Recognition of an integrase arm-type DNA-binding domain by a helical minibinder

The surface covered by the binder was a stretch of helix and a neighboring loop on an integrase arm-type DNA-binding domain-containing protein from Rhodobacterales. It combined a patch of leucine and isoleucine with small residues and several charged side chains. The structures and binding effects described here, however plausible, were all computed and not measured.

Target sequence: MPSLRLTRKSVDALPLTTAGQEFYRDDILRGFGVRVGTRSKVFFAEGQVDRQTKRVSIGRADVIAVDVARKRALGLLSAMAAGRDPSADRRALRS

Starting binder, 64 residues: ESEEDEKIAMLVNYVKYLLENYGRSGEFYEALKNAMKIFAEEMGGDEEALEKAREKIKKLLEEQ

Co-folded model of the target and the binder:
Amino acid sequence: MPSLRLTRKSVDALPLTTAGQEFYRDDILRGFGVRVGTRSKVFFAEGQVDRQTKRVSIGRADVIAVDVARKRALGLLSAMAAGRDPSADRRALRS
Amino acid sequence: ESEEDEKIAMLVNYVKYLLENYGRSGEFYEALKNAMKIFAEEMGGDEEALEKAREKIKKLLEEQ
């Protein structure tokens, strides 16, 4: 899984796939990344909850700015490191 | 308050996660610096919250 510094320019430069998905990890915030498919790019936060890897979607790159997504990722990564599962947390889903 | 303290405690757990995965390496300290910058922006320049976070992280690193 390649890593790069995620910026508006670097994310925009990532080519959409012809099939399947490609995952790119952020060089700045460990656990933050972007998933690139055939139609869209979606930011995610990946951490461990109860020794299981969890990847939580944040939002589409054409909707949410990279800096905003990275701040949200820090919150999600911190919660997961504290033992919380944001995908099951109704408060996180309603934000 | 208590919400601020909860955010600080969660950040400390993220730093523990970084330490477990990278050890006391250059990569760890770079990742820590970046996490602190992002946290500072999230806290809106609340210098008291930042200092509390730094002190707890300093203690964490001294205990290891």

In the starting model, the binder's first helix laid M10, N13 and Y14 along the target helix between L74 and A82, while its E6 formed a salt bridge with target R84. Y14 also reached the target loop, touching L29 and hydrogen bonding to the backbone of R30. From the binder's second helix, N34 met target I28, and I38 rested against L29, R70, K71 and L74. Each variant was made from the current lead, initially this design, and compared with it.

The first variant combined M10E, Y17F and I38F, and was predicted to outperform the starting design. Binder E10 lay against target L74 and G75, with a backbone hydrogen bond to S78. F17 settled on target G47 and L77, where the tyrosine had only grazed A81, and F38 covered target I28 and R70. Binder N21 also gained a hydrogen bond to the backbone of target Q48. No single mutation could be credited, and all three passed into the current lead.

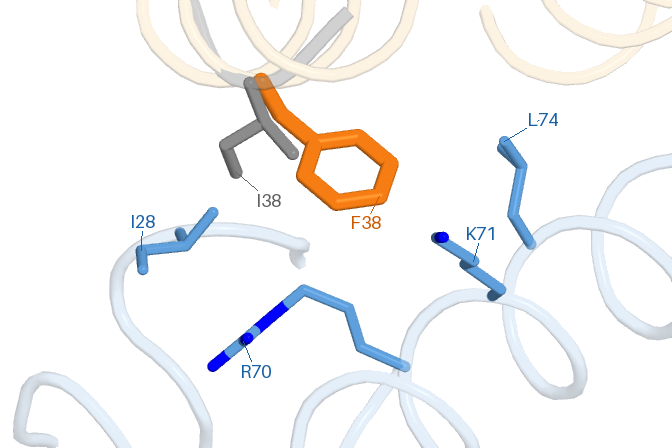
I38F near target I28, R70, K71 and L74, with the old binder laid onto the new pose (old side chain gray, new orange, target residues blue). Dashes in these pictures mark polar contacts in a single prediction; a bond that most other predictions lack is treated as absent in the text.

With E10D and F17Y, the binder was expected to bind less strongly. D10 hydrogen bonded to target S78, but Y17 lost the phenylalanine's packing on target G47 and L77, and the bond from binder N21 to target Q48 disappeared. The added hydroxyl may have kept the ring from seating.

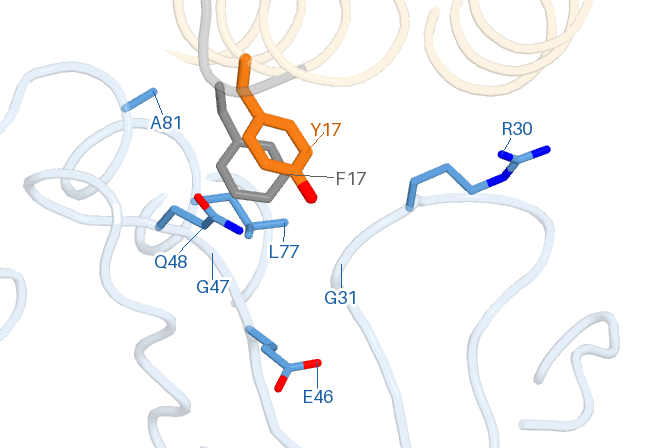
F17Y among target R30, G47, L77 and A81.

Relative to the current lead, E10L, F17L and E27Q seemed in the model to disfavor complex formation strongly. They removed acids near target G75 and R30 and the ring on target L77. No reliable pose emerged, so the new contacts could not be assessed.

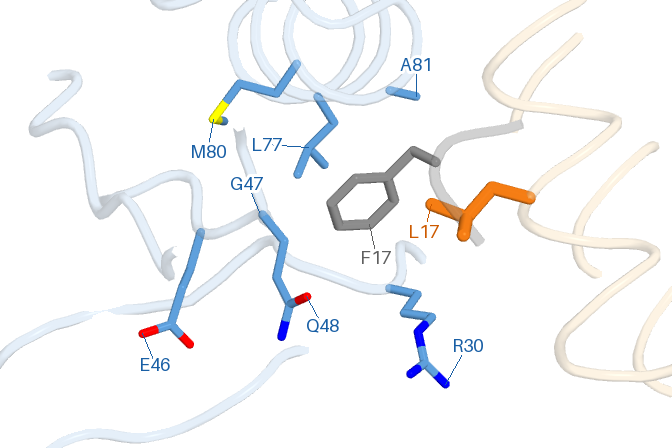
F17L near target R30, G47 and L77.

The combination E10D, Y14E and F17Y lowered predicted affinity sharply, and the binder could not be placed with confidence. It added Y14E to the pair tested earlier and fared worse still, suggesting that a charged glutamate was a poor substitute for a ring lying on target L29, L74 and L77.

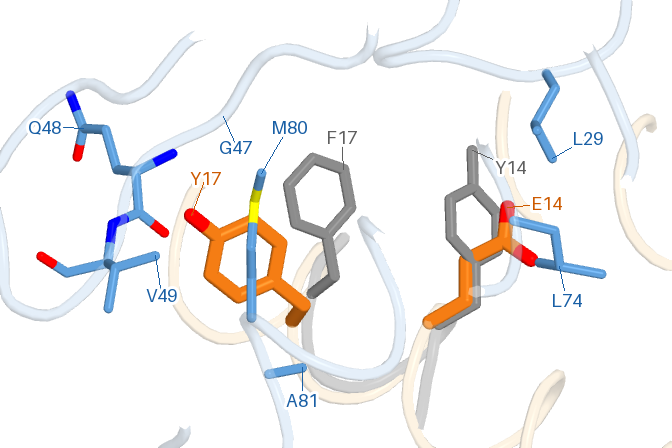
F17Y and Y14E near target L29, G47 and L74, with the variant laid onto the earlier pose.

F17N, L18I and E30I made the modelled binder stick much less tightly. N17 touched target A81 in place of G47 and L77, neither new isoleucine kept a steady contact, and binder N21 lost its bond to target Q48. Binder A31 also left target R30, so the loss may have been spread across the interface.

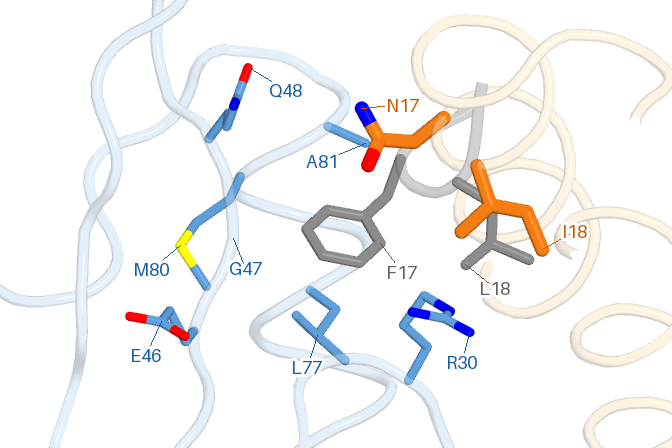
F17N and L18I near target R30, G47, L77 and A81.

A variant carrying E10R, A35L and F38L was computed to bind far more weakly, with no dependable pose. It reversed a charge facing the target helix, enlarged a residue beside target I28 and removed the ring covering I28 and R70. Any of these could have contributed.

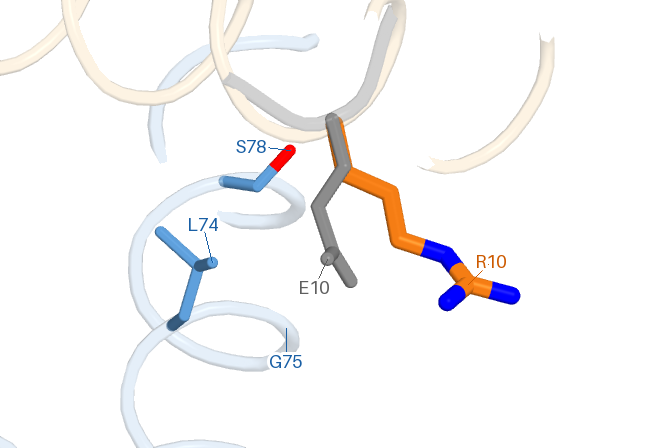
E10R beside target L74, G75 and S78, with the variant laid onto the earlier pose.

Given Y14E and A35Y, the model left the current lead much the better binder. The variant's placement was uncertain. It gave up Y14's leucine contacts and its hydrogen bond to target R30, and a ring at binder position 35 may also have crowded target I28.

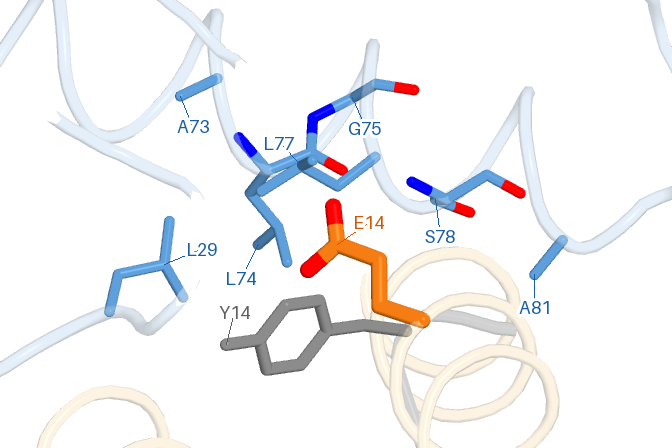
Y14E near target L29, L74 and L77, with the variant laid onto the earlier pose.

When F17Y was paired with E42A, the binder was expected to bind much less strongly. Y17 again made only glancing contacts, with target R30 and A81, and binder N21 again lost target Q48. Position 42 merely brushed target K71 before and after, so the contacts did not explain the size of the drop.

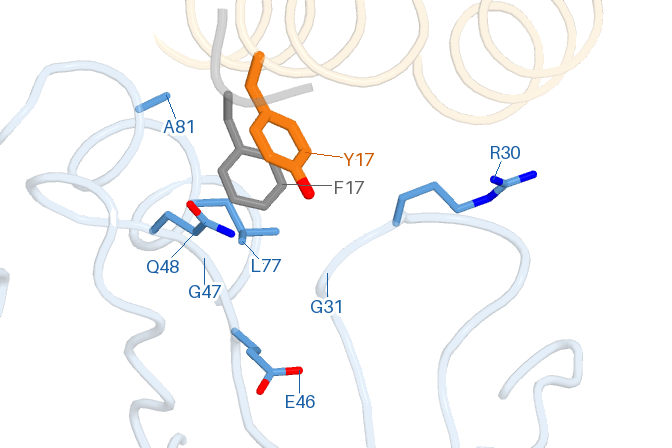
F17Y among target R30, G47, L77 and A81.

Y14F with E42Q appeared, by prediction, to disfavor the complex greatly and gave no trustworthy pose. Phenylalanine kept the ring but lacked the hydroxyl that presumably bonded to the backbone of target R30. Since binder E42 had been peripheral, that hydroxyl was the likelier cause, though it was not tested alone.

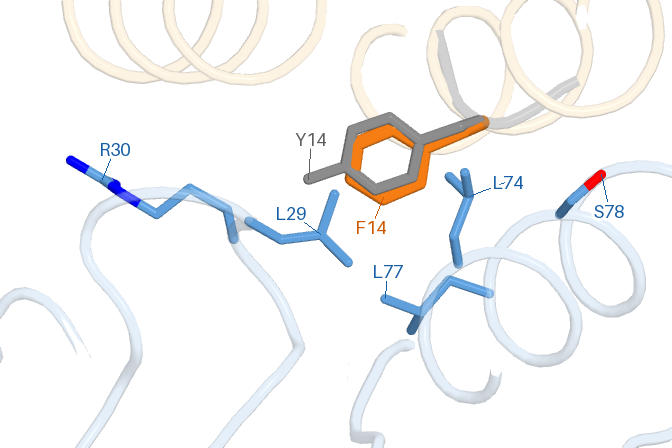
Y14F near target L29, R30, L74 and L77, with the variant laid onto the earlier pose.

Introducing E10Y and F17Y cut the computed affinity steeply, leaving the pose unresolved. Y17 had already seated poorly in other variants, and a bulky ring at binder position 10 may have fitted badly against the target helix at G75.

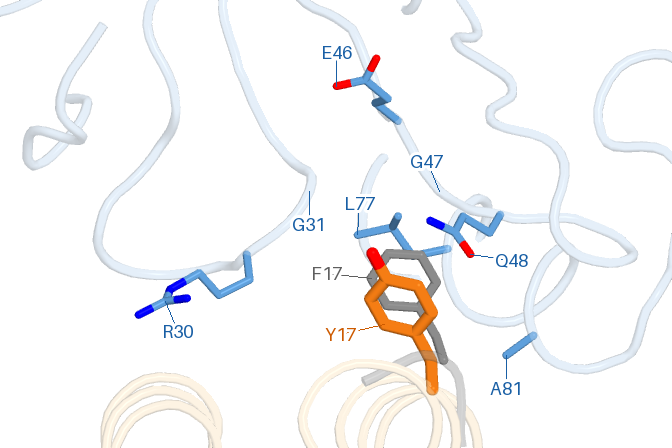
F17Y near target G47, Q48 and L77.

N13M, Y14D and N34W made the binder stick less tightly in the model, and in a different pose. M13 only brushed target S78, and D14 retained just L74 of the tyrosine's partners. W34 spread over target I28, D67, R70 and K71 and hydrogen bonded to D67, apparently without making up the loss.

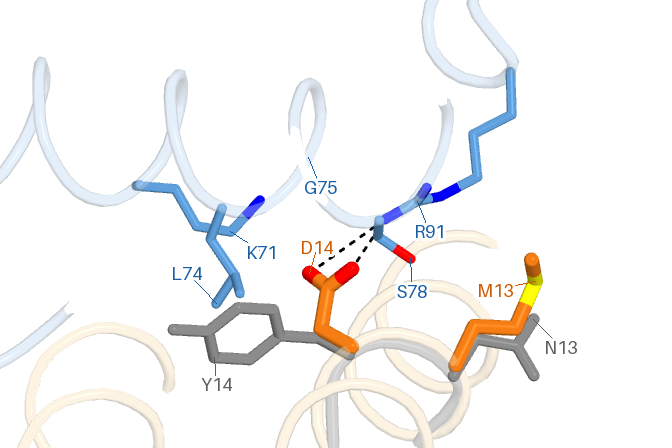
Y14D and N13M near target L74, G75 and S78, with the old binder laid onto the new pose.

The variant with E10R, E20R and N21M was predicted to bind far more weakly. R10 kept the glutamate's contacts, while R20 and M21 gave up hydrogen bonds to the backbones of target D50 and Q48. Removing binder E20's repulsion with D50 did not rescue it. Swapping two acids for arginines may have been unfavorable against a target rich in basic residues.

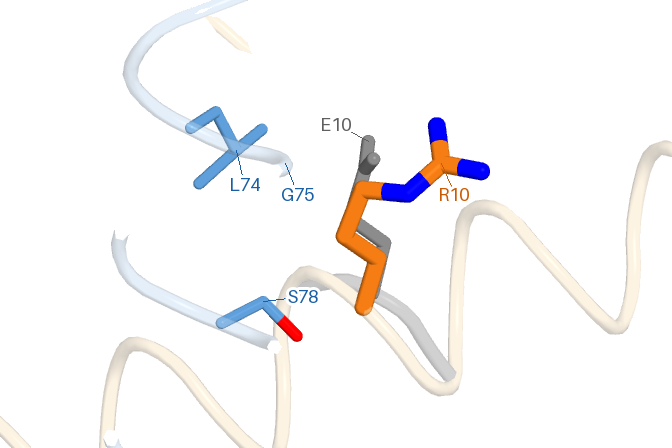
E10R beside target L74, G75 and S78.

With E10R and L18V, the current lead remained the stronger predicted binder by a wide margin, and no clear pose was found. Binder L18 had only skimmed target R30, which cast suspicion on the arginine, although valine is also less favorable in a helix.

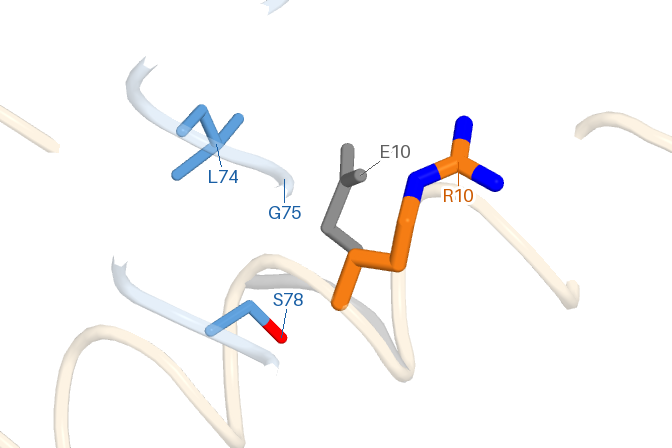
E10R beside target L74, G75 and S78, with the variant laid onto the earlier pose.

Mutated at N21R and N34K, the binder was expected to bind more strongly. K34 replaced a hydrogen bond to the backbone of target D27 with a salt bridge to its side chain and kept the contact with I28, despite lying near the like-charged R30. R21 lost target Q48 and hardly touched G31, while binder F17 and L18 came to rest on target R30. The salt bridge was the plausible gain, and both mutations entered the current lead.

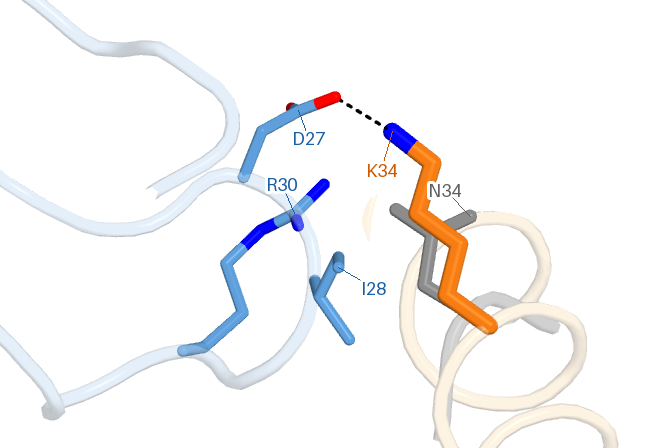
N34K beside target D27, I28 and R30.

Against this new lead, E10D, F17A and E42S seemed in the model to favor complex formation. The shorter D10 lay on target L74 and S78 and hydrogen bonded to S78. A17 surrendered the ring's contacts with target R30 and L77, and S42 largely withdrew from target K71, but binder Y14 gained packing on R30 and F38 on L29. Smaller neighbors may have let these rings settle. All three mutations were kept, showing that a ring at position 17 was dispensable in this setting.

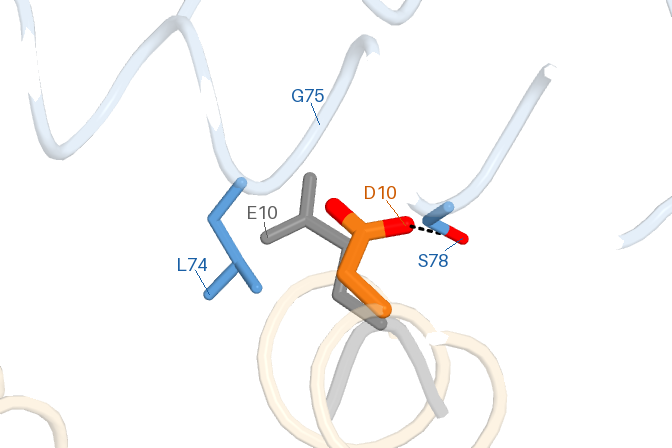
E10D beside target L74, G75 and S78.

L11F, K34N and S42A together lowered predicted affinity greatly. F11 and A42 made contact with target L74 and K71 respectively, but N34 lost the salt bridge to target D27. The pose shifted, and binder D10 traded its bond to target S78 for a salt bridge with R84. The added nonpolar contacts apparently did not compensate.

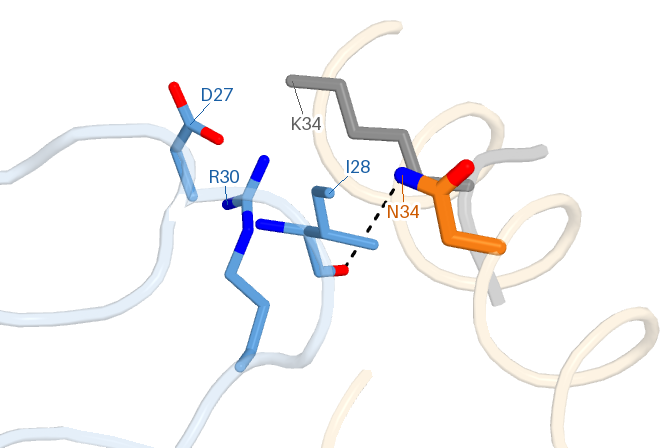
K34N beside target D27, I28 and R30.

D10L, A17D and F38Y left the modelled binder sticking much less tightly, in another pose. L10 moved onto target L29, R70, K71 and L74, the patch F38 had occupied, while Y38 moved to L74, L77, S78 and A81 and bonded to the R30 backbone. D17 paired with target K71. These new contacts seemed a poor exchange for the earlier arrangement.

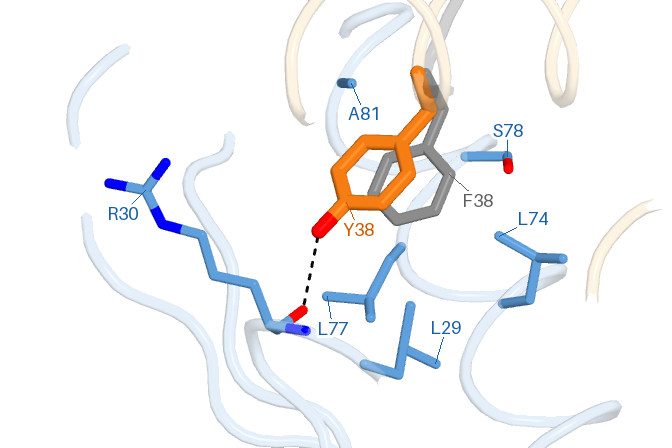
F38Y near target R30, L74, L77 and S78, with the old binder laid onto the new pose.

A variant bearing E6Y, Y14F and F38I was computed to bind far more weakly and had no credible pose. Binder E6 had lacked any steady contact, so the likelier causes were the missing hydroxyl at position 14 and the missing ring at position 38.

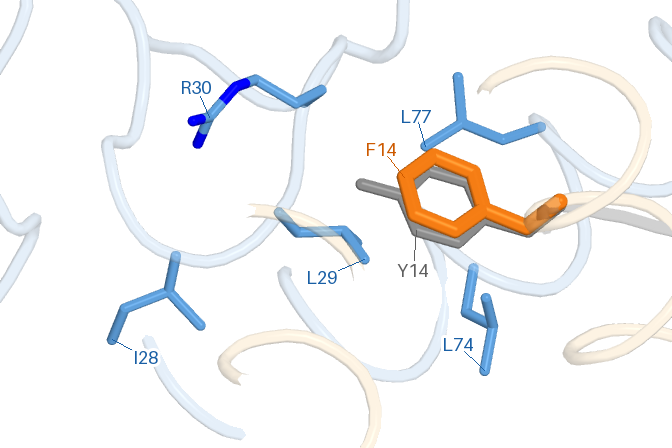
Y14F near target L29, R30, L74 and L77, with the variant laid onto the earlier pose.

With K34S and F38H, the prediction favored the current lead by far. S34 bonded to the backbones of target I28 and R30 but lost the D27 salt bridge. The more polar H38 kept target L29 and R70 while losing I28, K71 and L74. The pose shifted and binder D10 left the target helix, suggesting that the second helix helped hold the first in register.

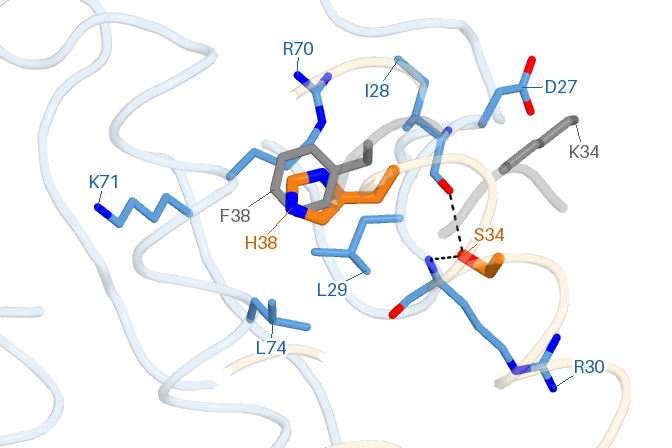
F38H and K34S near target D27, I28, L29, R70 and L74.

The best design overall was the lead produced by E10D, F17A and E42S. It differed from the start by M10D, Y17A, N21R, N34K, I38F and E42S, and was predicted to bind far better, with a confidently modelled interface.

Final binder: ESEEDEKIADLVNYVKALLERYGRSGEFYEALKKAMKFFAESMGGDEEALEKAREKIKKLLEEQ

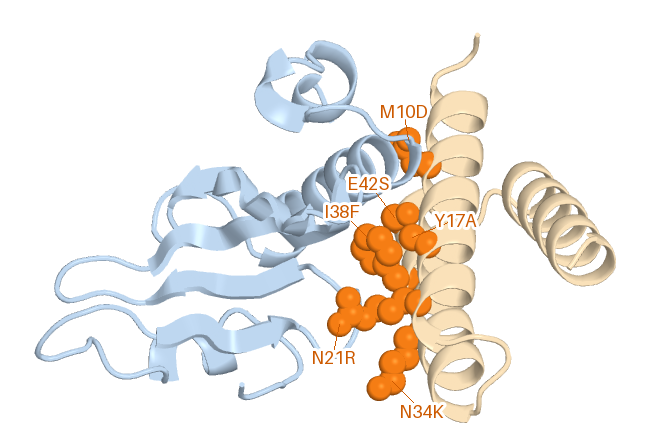
The final complex, with the target pale blue, the binder pale orange and side chains that differ from the start as orange spheres.

The predictions favored two aromatic anchors on the binder: a tyrosine at 14, covering target L29, L74 and L77 and bonding to the R30 backbone, and a phenylalanine at 38, spanning target I28, L29, R70, K71 and L74. Around them, they favored a lysine at 34 paired with target D27, and short polar residues, D10 and N13, bonded to target S78. Binder L18, E27 and A31 surrounded target R30, with E27 supplying a salt bridge. Small residues sufficed at binder positions 17 and 42.

The predictions argued against replacing Y14, even with phenylalanine, or giving up F38 or K34 once in place. They also disfavored arginine, leucine or tyrosine at position 10 and a return to tyrosine at 17. Because mutations were always tested in combination, these preferences were inferences from recurring patterns.